# Substitutions in a nanobody against an S26 signal peptidase

The target, an S26 family signal peptidase from the Terrabacteria group, possibly a single domain: MTDRIENVLASEGLFVNTTAGVSMWPMLRDRRDVIVIRPLRDGERLKIGDVPLYRDGDRYVLHRVVGVHDGWYAIRGDNCLPTERVPNDRILGVLCEFHRGARRVNVESRGYRMYWRFWLAVWPVRKLWKLVHGGLLGLRP

The starting nanobody: QVQLQESGGGLVQAGGSLRLSCAASGSILSTNPVGWYRQAPGKQREFVAISPPESPIYAGSVKGRFTISRDNAKNTVYLQMNSLEPEDTAVYYCNVLRSDEIYWGQGTQVTVSA

This is the structural model for those sequences.
Amino acid sequence: MTDRIENVLASEGLFVNTTAGVSMWPMLRDRRDVIVIRPLRDGERLKIGDVPLYRDGDRYVLHRVVGVHDGWYAIRGDNCLPTERVPNDRILGVLCEFHRGARRVNVESRGYRMYWRFWLAVWPVRKLWKLVHGGLLGLRP
Amino acid sequence: QVQLQESGGGLVQAGGSLRLSCAASGSILSTNPVGWYRQAPGKQREFVAISPPESPIYAGSVKGRFTISRDNAKNTVYLQMNSLEPEDTAVYYCNVLRSDEIYWGQGTQVTVSA
């Protein structure tokens, strides 16, 4: 018997699993750390720093809100260069807790809030570093 | 096609123990996280435990009493349930997420008598 993640969220009120890939590194490691996703409450709006689960075609993506607009969000993975425009109706749920190894982190905690505010604040430095390393690795004759 | 089969349920007195098994064809359980959920009569299905490659995660109500483990050679995941209480009575399901779909087993009944 198979089921889609949005159906589990609707019926169980919670979705718990690991993630694949490195797009939310350093917060989440590939296939090691556990995420806990809840559905949005009626009328809930995401804020900068929230980490929604959203659908992109046949894929599910878990990235961070970096901008809030009327009808859509600007969303970017913590380890990614592109910022995506994601309409409100593609949001399936939002991260409420994660486990980095044995350490449980609630997204409302002060330490977590300091982490992502810092991570976003240093984005210009991180962007430059990725462009320089991408250029060096991909263009060295 | 992923097919999962739970086993090991049964009737046990409060304070007793049971070990549930979740078996699958192929290597899917050794390469993917395996979750355990339960559904008591008249209630919604609820999270019990998940076994990622590193550290298992448990629901608060079962933490310290339940232990999840793997046998990759047999492609089987176990849920050891100790100090069982009547509130643990439910149908227990295992699941796995693969290719953005969640595969469920058929379930195994656990009944804990006072």
């Amino acid at each position: 018997m198979t089921d889609r993640i949005e159906n589990v969220l609707a019926s169980e009120g919670l979705f718990v699993n690991t993630t694949a890939g490195v797009s939310m590194w350093p917060m989440l490691r590939d296939r090691r750390d556990v995420i806990v996703i809840r559905p949005l409450r009626d009328g809930e709006r995401l804020k900068i720093g929230d980490v929604p689960l959203y659908r992109d075609g046949d894929r599910y993506v878990l990235h961070r809100v970096v901008g809030v607009h009327d009808g859509w969000y600007a969303i970017r993975g913590d380890n990614c260069l592109p910022t995506e425009r994601v309409p409100n109706d593609r949001i399936l749920g939002v991260l409420c807790e994660f486990h980095r190894g044995a350490r449980r982190v609630n997204v409302e905690s002060r330490g977590y809030r300091m982490y992502w505010r810092f991570w976003l604040a240093v984005w210009p430095v991180r962007k430059l570093w990725k462009l320089v390393h991408g250029g060096l690795l991909g263009l060295r004759p | 096609q992923v097919q999962l089969q739970e086993s090991g349920g049964g009737l046990v007195q409060a304070g007793g123990s049971l070990r549930l098994s979740c078996a699958a064809s192929g290597s899917i359980l050794s390469t993917n996280p395996v979750g355990w959920y339960r559904q008591a009569p008249g209630k919604q299905r609820e999270f019990v435990a998940i076994s990622p490659p590193e550290s298992p995660i448990y629901a608060g109500s079962v933490k310290g009493r339940f232990t999840i483990s793997r046998d990759n050679a047999k492609n089987t995941v176990y849920l050891q349930m100790n100090s069982l209480e009547p509130e643990d009575t439910a149908v227990y399901y295992c699941n796995v997420l693969r290719s953005d779909e969640i595969y469920w087993g058929q379930g195994t009944q656990v009944t804990v008598s006072a």

The site spans the target's N-terminal residues M1 to T18, a patch including R29, R31, R32 and V34, and residues around Y60 and H99. Both chains are numbered sequentially, without an antibody scheme. All structures and effects here are computed predictions, and real binding may differ.

Each variant is compared with the reference, the best design so far. Substitutions are always in the binder.

## P53N

The starting design has no reliable pose, so P53 in CDR2 has no assignable partners. Is predicted binding tighter, looser or the same with P53N?

Looser. The pose stays uncertain, and contacts offer no explanation.

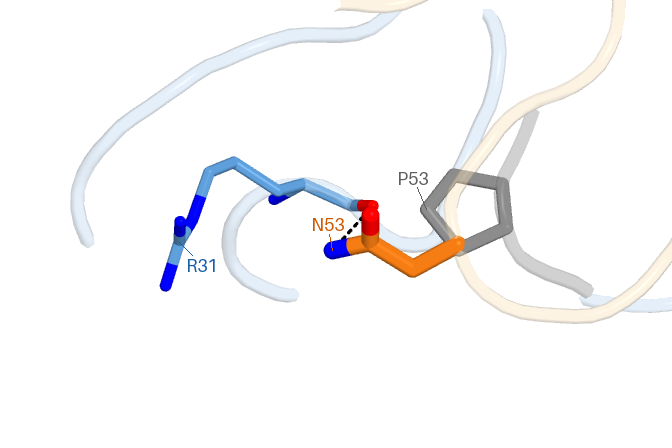
P53N beside target R31, with the old side chain gray, the new one orange and target residues blue. In every panel, a dashed line is a polar contact in that particular model; only those that persist from model to model count as bonds in the text.

## I57T

I57, also in CDR2, has no defined partners either. What is the net predicted effect of the smaller, more polar threonine?

A net loss, still without a dependable pose. Reduced hydrophobic surface may be the cause.

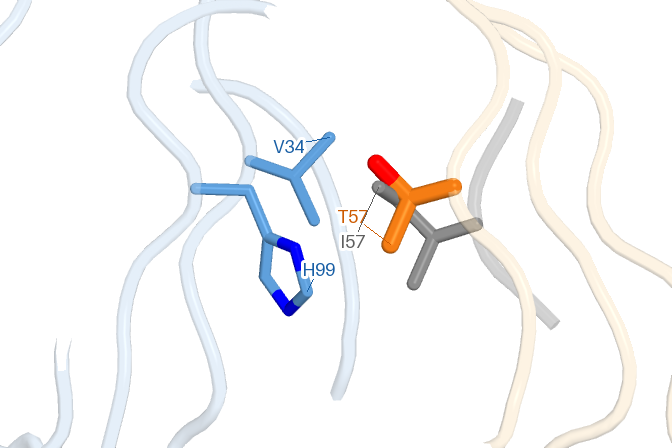
I57T with target V34 and H99.

## P52M

Does replacing CDR2's P52, whose contacts are unknown, with flexible methionine make a better predicted binder?

No, a poorer one. The pose remains unresolved, so a loss of loop rigidity is only a guess.

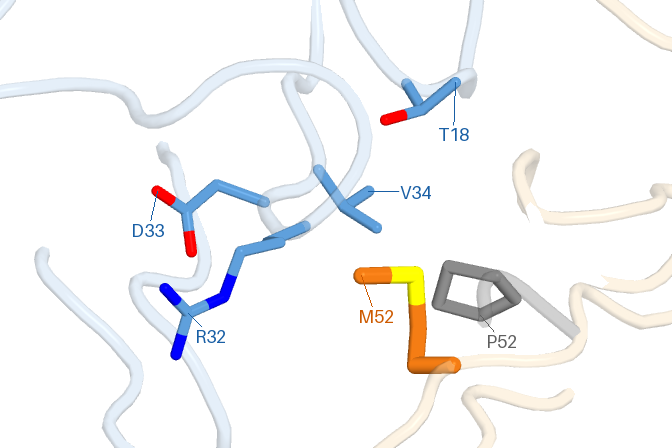
P52M with target T18, R32, D33 and V34.

## P53V

What is the predicted verdict when P53, still without clear partners, becomes hydrophobic valine?

Looser binding, and no trustworthy pose. Polar and nonpolar replacements both fall short, hinting that the proline ring itself matters.

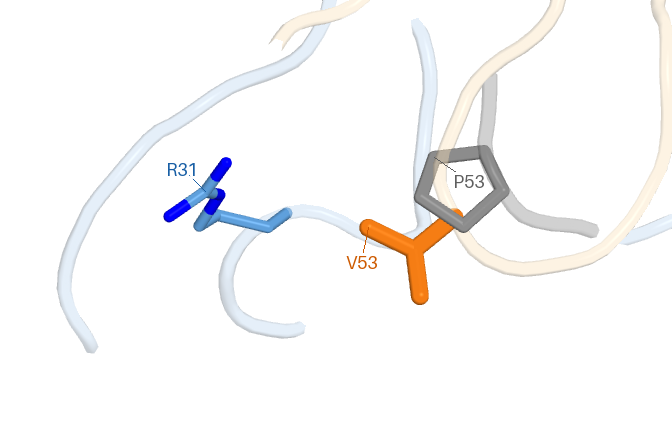
P53V beside target R31.

## P33L

P33 in CDR1 cannot be placed against the target. What is the expected net effect of bulkier leucine?

A loss. The variant is no easier to place, leaving the cause open.

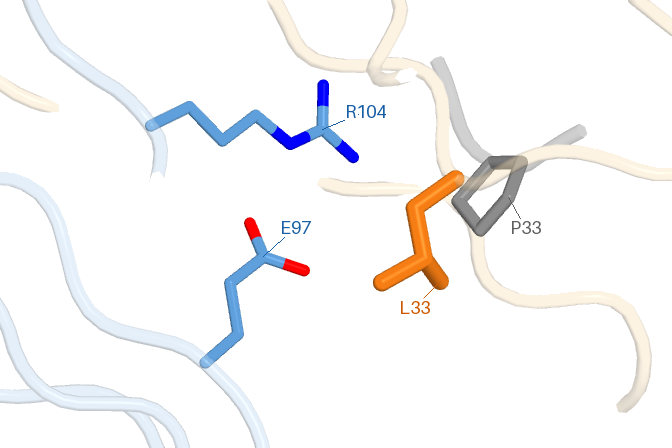
P33L with target E97 and R104, the old binder overlaid on the new pose.

## I102K

I102 in CDR3 has no established contacts. Is a version with positively charged lysine predicted to bind better?

No, it is poorer, and its pose is unsettled. The position may need a nonpolar side chain.

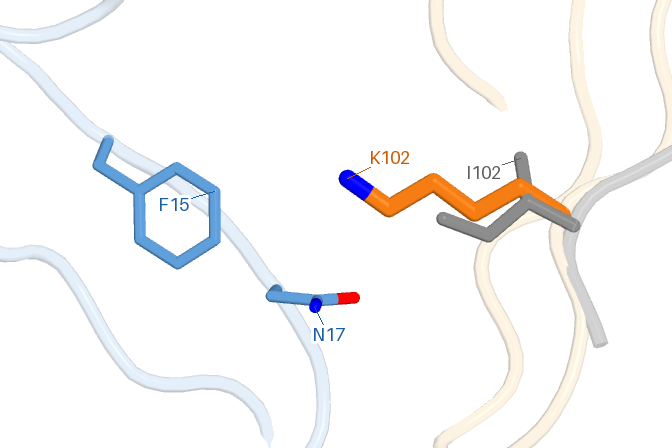
I102K with target F15 and N17, the old binder overlaid on the new pose.

## L29F

L29 in CDR1 likewise lacks known partners. Does aromatic phenylalanine tighten, loosen or preserve predicted binding?

It tightens it, and L29F becomes the reference. The nanobody now has a defined pose, yet F29 makes no consistent contact with the target. The benefit may be indirect, perhaps through the shape of CDR1.

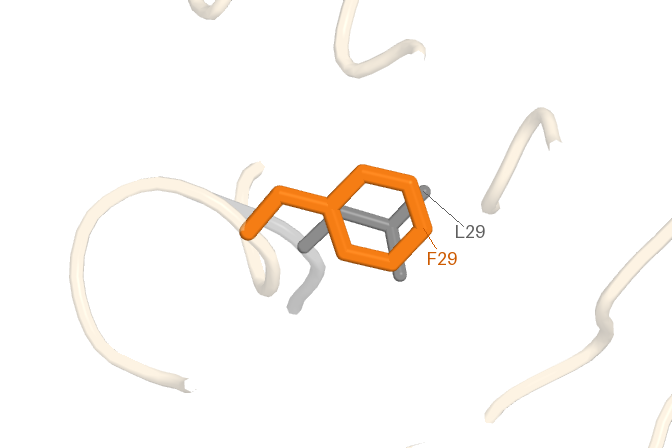
L29F, with no target residue near enough to draw.

## P53I

In this reference, P53 only grazes target R31 and R32. What does isoleucine do to predicted binding overall?

It causes a large loss, and the pose becomes unreliable. With asparagine, valine and isoleucine all worse, proline probably contributes by constraining the backbone of CDR2.

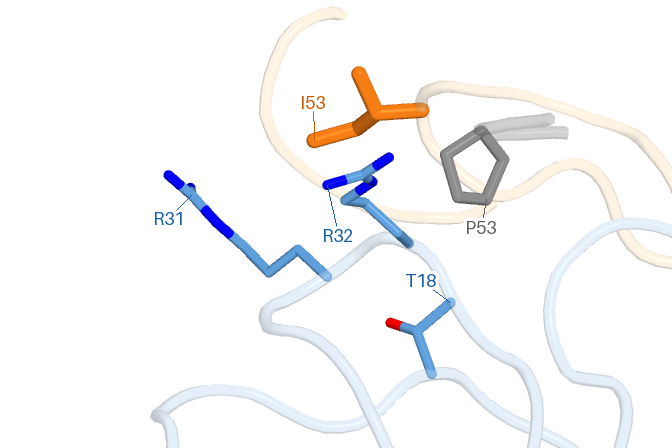
P53I with target T18, R31 and R32.

## I102Q

I102 now rests against target D3, I5, V8 and F15, and forms a backbone-to-backbone hydrogen bond with D3. Would glutamine give a better predicted binder?

No, a far poorer one, with no dependable pose. Target I5, V8 and F15 form a hydrophobic patch, which probably suits neither glutamine's amide nor lysine's charge.

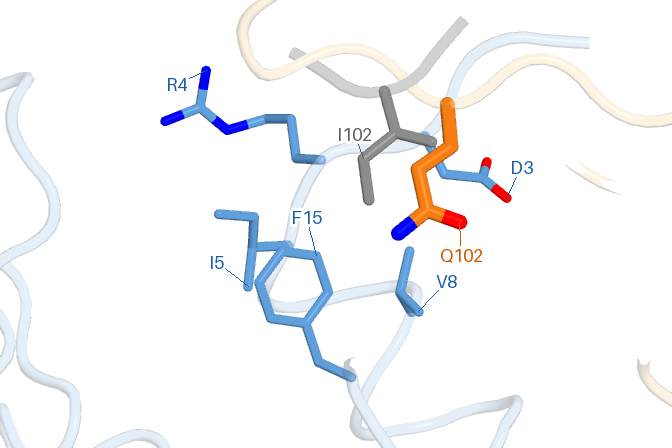
I102Q with target D3, R4, I5, V8 and F15.

## I57K

I57 lies against target V34 and H99. Is binding expected to be tighter, looser or unchanged with lysine?

Much looser, and the pose is no longer clear. As with threonine, added polarity seems unwelcome, and burying a charge against valine would be costly.

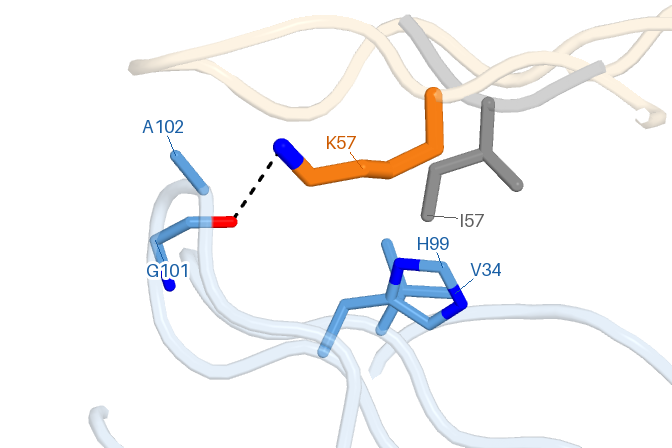
I57K with target V34, H99, G101 and A102.

## Y103L

Y103 in CDR3 leans on target T2. What is the net predicted change with leucine?

A large loss, leaving the pose in doubt. Leucine lacks both the flat ring and the hydroxyl, either of which might support this contact or the loop's shape.

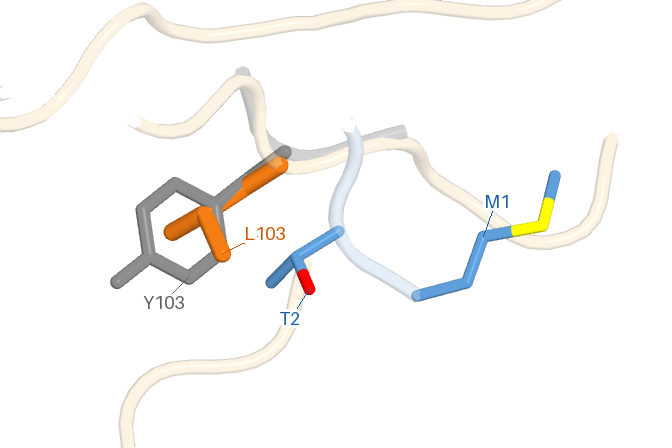
Y103L with target M1 and T2.

## P56T

P56 in CDR2 has no lasting contact with the target. Does threonine make the better predicted binder?

No, a much poorer one that cannot be placed reliably. Direct contacts do not explain this, but proline may hold neighboring residues, such as I57, in position.

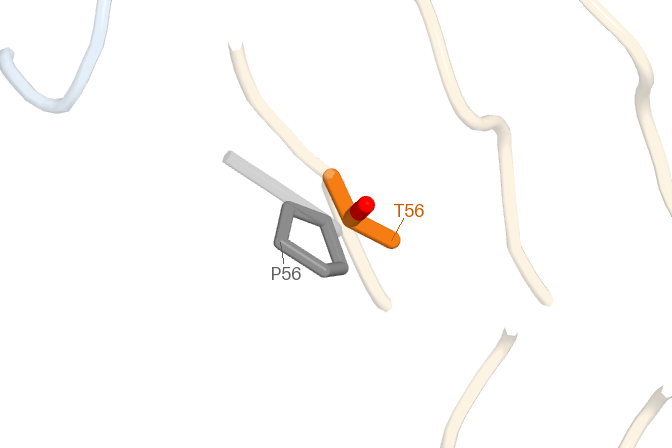
P56T, with no target residue within drawing range.

## E54P

E54 in CDR2 forms a salt bridge with target R29, while also sitting near the like charge of target D33. How does proline fare in predicted binding?

Binding is far looser and the pose uncertain. Losing the salt bridge probably outweighs any relief from repulsion, although proline could also distort the loop.

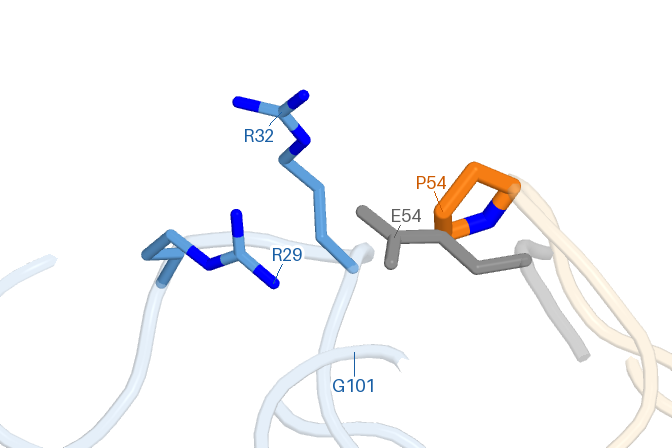
E54P with target R29, R32 and G101.

## I57L

What is the net predicted effect when I57, touching target V34 and H99, becomes its isomer leucine?

A large gain, and L29F+I57L becomes the reference. L57 keeps the contact with H99 but not V34, and binder W104 loses its packing against target E12, so the contacts do not account for the improvement. Leucine stays nonpolar, unlike threonine and lysine, and branches farther from the backbone than isoleucine, which may fit better.

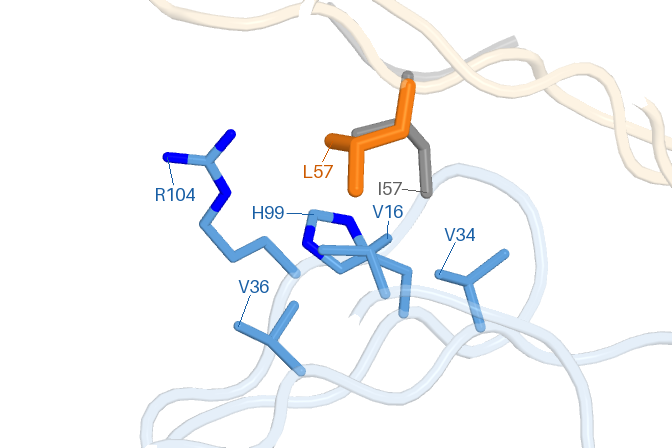
I57L with target V16, V34, V36, H99 and R104.

## E101Y

E101 in CDR3 just brushes target T2 and D3. Is the tyrosine version predicted to be the better binder?

Yes, and L29F+I57L+E101Y becomes the reference. Y101 lies against target R4. Elsewhere, the backbone of binder D100 gains a hydrogen bond to R4 and binder P53 settles against target R31, while binder W104 loses its packing against target M1. Aromatic rings pair well with arginine, and removing a negative charge near target D3 may also help.

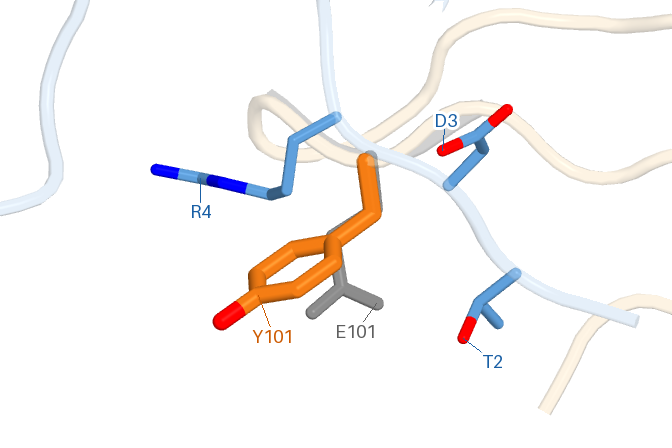
E101Y with target T2, D3 and R4.

## L97Y

L97 in CDR3 touches target N17. Is predicted binding tighter, looser or the same with the larger tyrosine?

About the same, so the reference stands. Y97 reaches target I5 and F15 as well as N17, and binder D100 gains a hydrogen bond to the backbone of target Y60, but binder P53 loses its packing against target R31. These changes may offset each other.

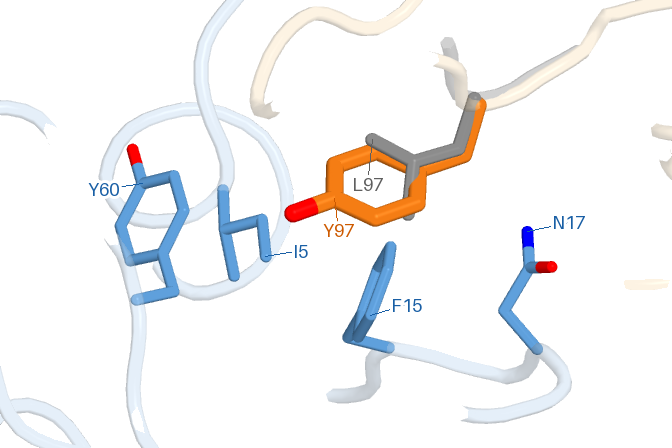
L97Y with target I5, F15, N17 and Y60.

## The resulting design

The best design overall is L29F+I57L+E101Y: QVQLQESGGGLVQAGGSLRLSCAASGSIFSTNPVGWYRQAPGKQREFVAISPPESPLYAGSVKGRFTISRDNAKNTVYLQMNSLEPEDTAVYYCNVLRSDYIYWGQGTQVTVSA

It is predicted to bind far better than the start, though its modelled interface is only moderately certain.

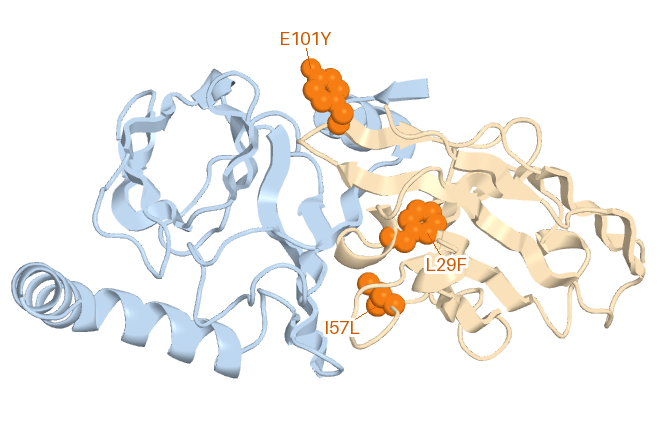
The final complex, with the target pale blue, the binder pale orange and the substituted side chains as orange spheres.

## What this target wants from a binder

The predictions favor a CDR3 that follows the target's N-terminus. Hydrophobic I102 covers target I5, V8 and F15 and pairs its backbone with target D3. It is flanked by aromatics, Y101 on target R4 and Y103 on target T2. Position 97 accepts leucine or tyrosine.

In CDR2, they favor leucine at 57 against target H99, acidic E54 bridging to target R29 and R32, and prolines at 52, 53 and 56. In CDR1, P33 meets target T18, and F29 helps without steady contact.

The framework also contributes, though no variant tests it. Binder R45 forms a salt bridge with target E12, F47 touches target V16, and W104 pairs its backbone with target M1.

The predictions argue against polar or charged side chains at 57 and 102, replacing the loop prolines, and giving up the acid at 54 or the ring at 103. Extra contacts alone do not ensure better predicted binding.